User: The target is purine nucleoside phosphorylase: MLPAFAKWAGPSWPGVSAFCSERAGGVSQAPYAGMNLGIHVGDDPSAVAENRARLRTQLPADPCWLDQVHGTEVFDADASSEAQQSTLVNDSVSVWHPPRADAAITQTPGRVLAILTADCLPVVIVDEAATIIGAAHAGWRGLVGGVLESTLTRMAQATGASSSWKAWIGPAIGPQAFEVGADVRDAFLADDAGNDACFVPRLDVPGKWWADLPELAARRLRRAGVAQVELSGRCTVSEPSRYFSYRRDGTTGRIATLAWLNA

The starting nanobody is: QVQLVESGGGLVQPGGSLRLSCAASGSISSFDYVGWYRQAPGEQRESVASMSTRGYTTYADSVKGRFTISRDNAKNTVALQMNSLKPEDTAVYYCHADTFVTRAMIIYWGQGTQVTVSS

Where do they meet?

Reply: Binder CDR1 and CDR2 face a target helix around A49, E50 and A53. CDR3 and framework W109 pair backbone to backbone with target S92, S94 and W96, along a strand. Numbering is sequential along each chain. All structures and outcomes here come from computation, not measurement.

User: In the first trial, does S52H/A104L hold the target more firmly?

Reply: No, far less firmly, by prediction. Binder S52 originally hydrogen-bonds to target E50, and binder A104 rests against target H97. The variant cannot be placed reliably, so neither substitution can be singled out. The start remains the parent sequence, the best so far, on which each trial builds.

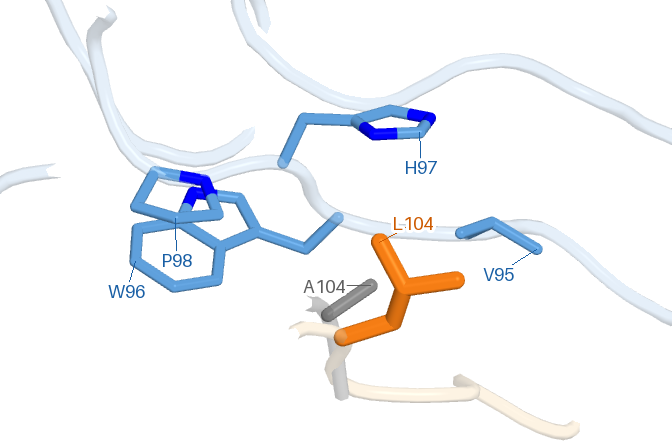
A104L near target V95, W96 and H97, with the old side chain gray, the new orange and target residues blue. These views use one predicted model apiece and draw its polar contacts as dashes; the discussion ignores those that don't recur across predictions.

User: What does Y56V do to affinity?

Reply: It greatly raises predicted affinity. In CDR2, tyrosine lies against target R54, while valine touches both R54 and A53. The compact, branched side chain probably fits the helix more snugly. Y56V joins the parent sequence.

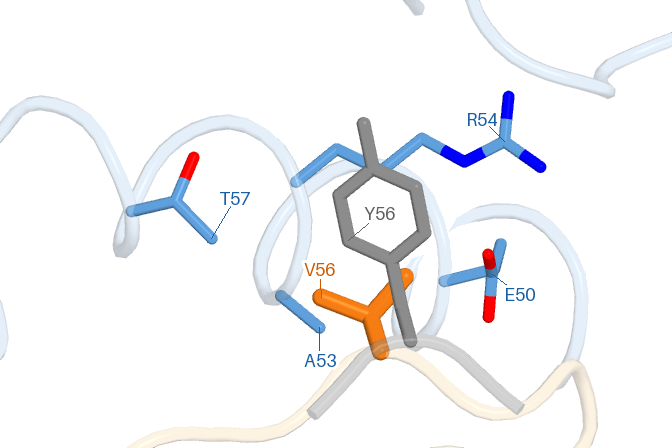
Y56V beside target E50, A53, R54 and T57.

User: What is the expected outcome of Y33L?

Reply: Probably unchanged binding, so Y33 stays. This CDR1 tyrosine touches target A49 and hydrogen-bonds to its backbone, whereas leucine only grazes target A53. New contacts from binder D32 to target S46 and binder F100 to target P45 may compensate.

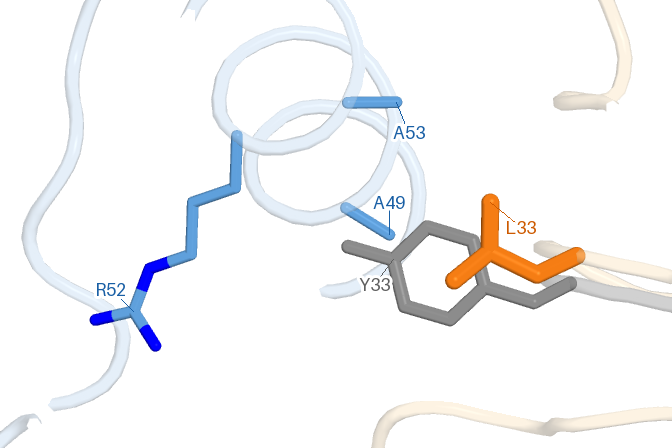
Y33L beside target A49, R52 and A53.

User: Does A104V give a firmer hold than the parent sequence?

Reply: No, the predicted hold is about as firm. In CDR3, valine keeps alanine's contact with target H97 and also reaches V95, but the extra nonpolar surface brings no evident benefit. A104 stays.

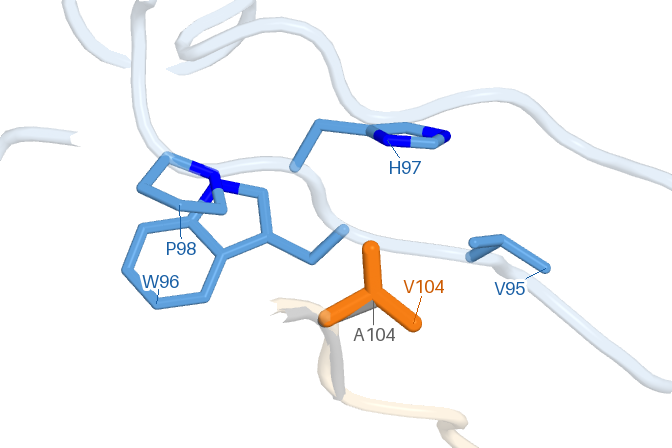
A104V beside target V95, W96, H97 and P98.

User: How does T58N/R103G affect affinity?

Reply: It raises predicted affinity. In CDR2, asparagine keeps threonine's contact with target R56 and adds hydrogen bonds to the backbone of A53 and T57. In CDR3, glycine gives up arginine's contact with target H40 and salt bridge to D67, and only brushes the nearby loops. Binder D32, Y33 and F100 gain contacts with target S46, A53 and P45, respectively. Better seating on the helix may outweigh the losses, though either substitution could be responsible. Both carry forward.

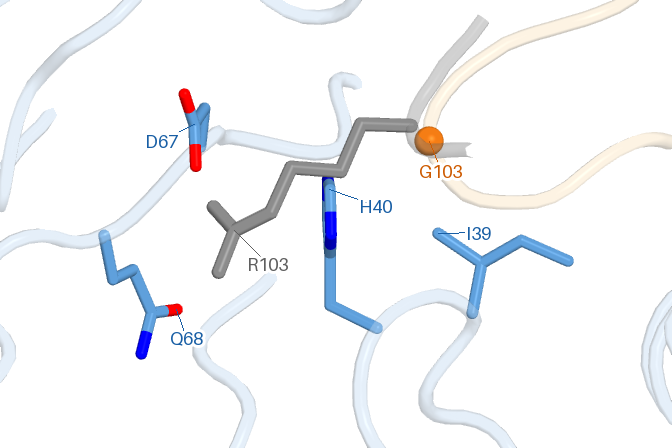
R103G beside target I39, H40, D67 and Q68.

User: What should I expect from S52T/F100Y?

Reply: Probably diminished binding. Threonine keeps the hydrogen bond to target E50 and presses against it. In CDR3, tyrosine keeps phenylalanine's contacts with target I39, P45 and A49, adding a hydrogen bond to R52. However, binder D32 trades its contacts with target S46 for a bond to that residue's backbone, and binder Y33 leaves target A53. Added bulk at either position may displace CDR1. Neither substitution is kept.

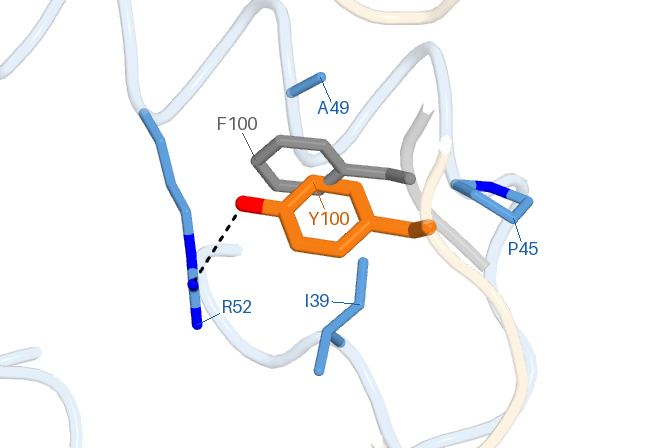
F100Y beside target I39, P45, A49 and R52.

User: Is the target bound more firmly with D32E?

Reply: No, less firmly in the prediction. This CDR1 aspartate hydrogen-bonds to target S46 and touches S46 and A49. Glutamate touches P45 and A49 without that bond, and binder Y33 loses target A53. Since the charge is unchanged, length is the likely problem. D32 stays.

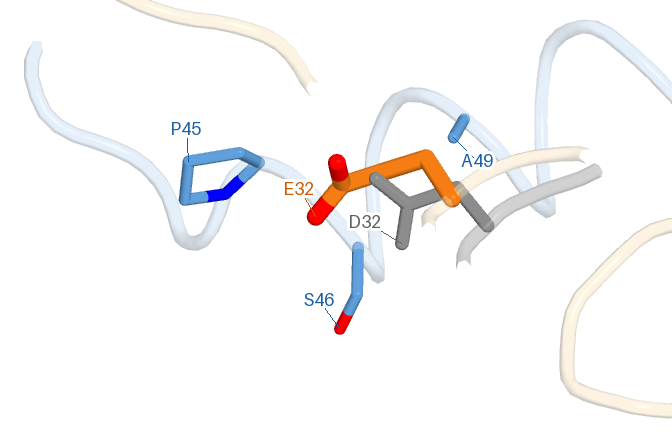
D32E beside target P45, S46 and A49.

User: What does A104G do to affinity?

Reply: Nothing meaningful; predicted affinity holds steady. Without the methyl group, contact with target H97 becomes faint. Meanwhile the backbone of binder G103 hydrogen-bonds to H97 and binder F100 reaches target R52, perhaps balancing the loss. The parent sequence keeps alanine.

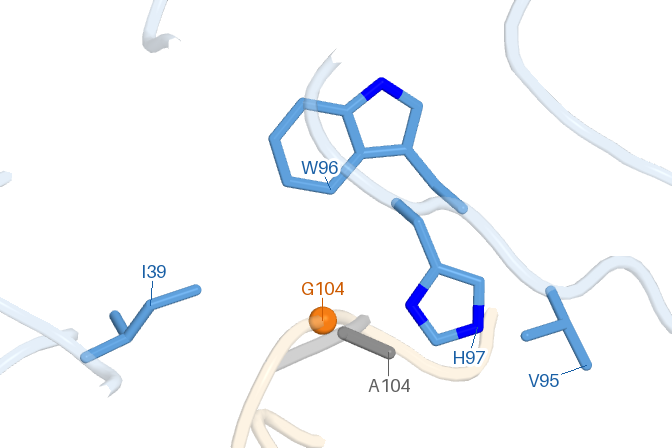
A104G beside target I39, V95, W96 and H97.

User: What is the expected outcome of M105K?

Reply: Probably improved binding. Like methionine, this CDR3 lysine lies against target W96 and pairs with its backbone. It adds a salt bridge to target E82, while binder N58 settles against target T57. A polar side chain may suit this spot beside an acidic residue. M105K joins the parent sequence.

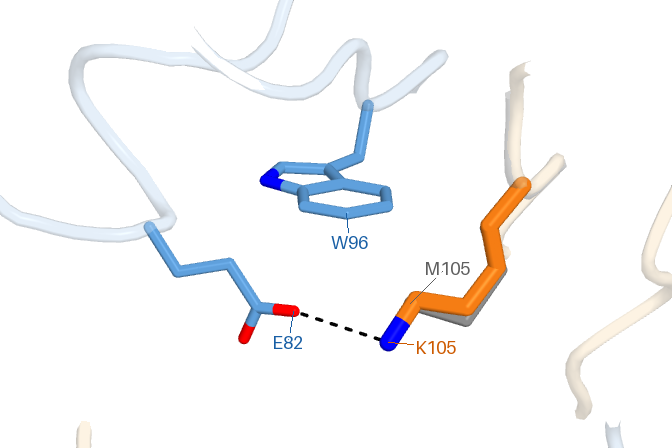
M105K beside target E82 and W96.

User: Does R54D in the binder tighten its hold?

Reply: No, the modelled hold is about the same. The CDR2 arginine touches target V27 and E50 but sits near the target's own R54. Aspartate loses V27, forms a salt bridge with target R54 and adds a backbone hydrogen bond to E50, yet brings its negative charge near E50. One repulsion apparently replaces another, and arginine stays.

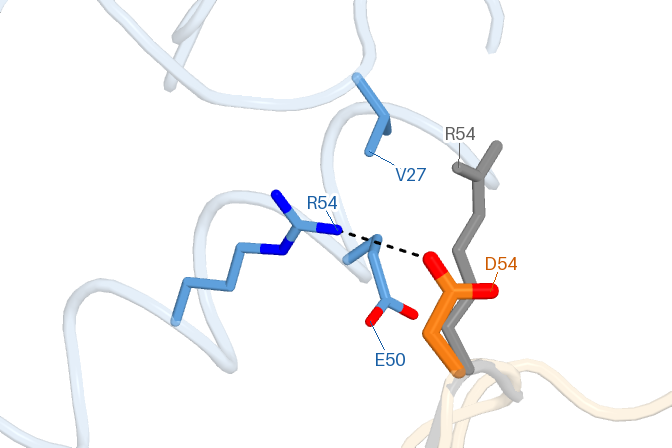
Binder R54D beside target V27, E50 and R54.

User: How does S52K affect affinity?

Reply: It sharply lowers predicted affinity. Lysine lies against target E50 and A53, losing serine's hydrogen bond without forming a salt bridge. Binder Y33 loses its packing against target A49, and binder N58 loses its bond to target A53 and packing against T57. The position seems too cramped for a long side chain, even with a complementary charge. S52 stays.

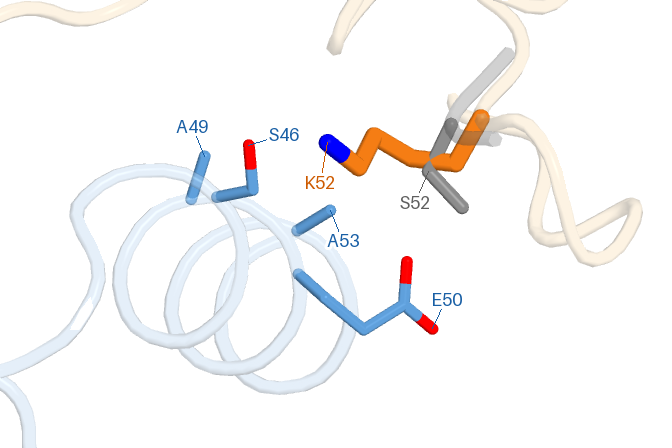
S52K beside target S46, A49, E50 and A53.

User: What should I expect from K105Q?

Reply: Probably unchanged binding. Glutamine keeps the backbone pairing with target W96 but loses the packing there and the salt bridge to E82. Contacts from binder Y37, Q44 and N58 to target E82, S81 and T57, respectively, also drop away. These losses leave the outcome unexplained, and suggest that lysine's advantage over methionine does not depend on the salt bridge. K105 stays.

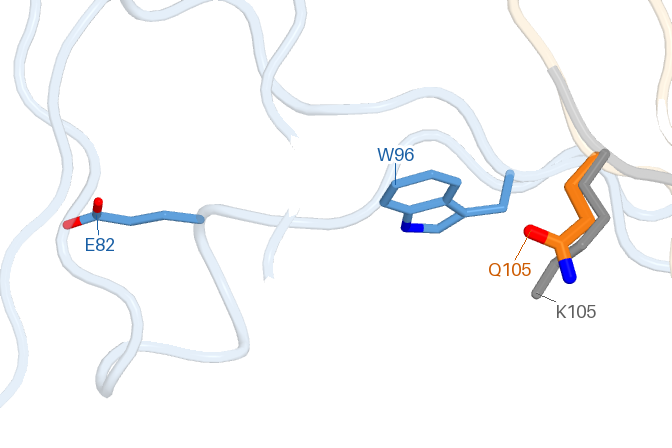
K105Q beside target E82 and W96.

User: Does T102F/G103D leave the target more firmly bound?

Reply: No, less firmly, by prediction. At CDR3 position 102, threonine skims target I39 and P45, and phenylalanine skims only I39. Aspartate loses the backbone hydrogen bond that binder G103 now makes with target I39, and approaches the negative target D67. Binder R54 and I107 gain contacts, but Y33, F100 and A104 lose some. Repulsion, reduced flexibility or phenylalanine's bulk could each contribute. Neither substitution is kept.

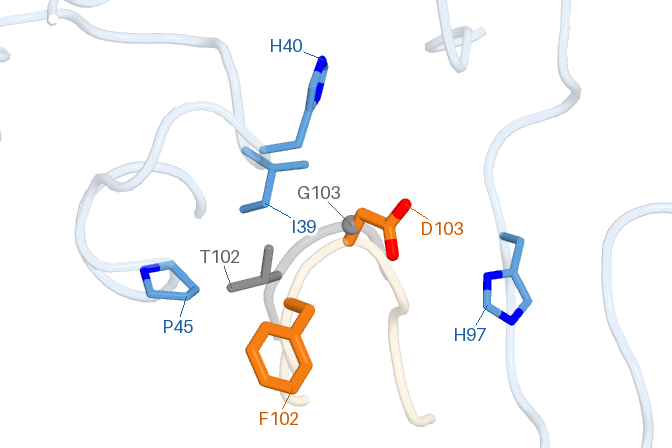
T102F/G103D beside target I39, H40, P45 and H97.

User: What does Y33N/Y108R do to affinity?

Reply: Predicted affinity holds steady. Asparagine gives up tyrosine's hold on target A49 and scarcely reaches A53. In CDR3, Y108 rests against target V93, while arginine only brushes S92 and V93. Neither ring appears essential, though the contacts do not show why. The parent sequence is unchanged.

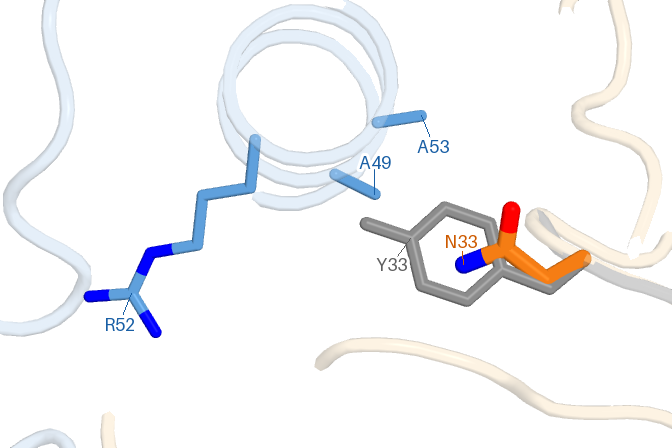
Y33N beside target A49, R52 and A53.

User: Which design is best overall, and what does this target want?

Reply: The best carries Y56V/T58N/R103G/M105K, with a confidently modelled interface and far better predicted binding than the start: QVQLVESGGGLVQPGGSLRLSCAASGSISSFDYVGWYRQAPGEQRESVASMSTRGVTNYADSVKGRFTISRDNAKNTVALQMNSLKPEDTAVYYCHADTFVTGAKIIYWGQGTQVTVSS

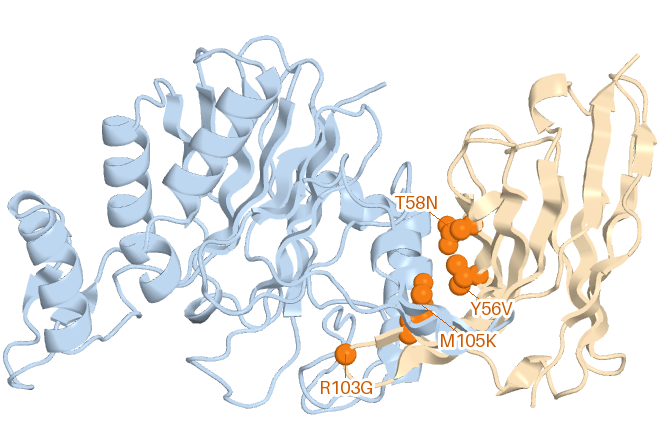
The whole final complex, with the target pale blue, the binder pale orange and side chains differing from the start as orange spheres.

Against the target helix, the predictions favor compact binder residues: aspartate at 32 bonding to target S46, serine at 52 bonding to target E50, and valine at 56 against target A53 and R54. They also favor asparagine at 58 with glycine at 103, a gain seen only as a pair.

Binder F100 supplies nonpolar contact with target I39, P45 and A49, while binder 105, 107 and 109 pair with the target strand region through their backbones. Lysine is favored over methionine at 105, with glutamine comparable to lysine. Binder positions 33, 54 and 108 tolerate the substitutions tried, and 104 accepts glycine, alanine or valine.

The predictions argue against a long side chain at 52, glutamate at 32, and the combinations S52H/A104L, S52T/F100Y and T102F/G103D. Overall, they favor a close fit to the helix more consistently than added salt bridges.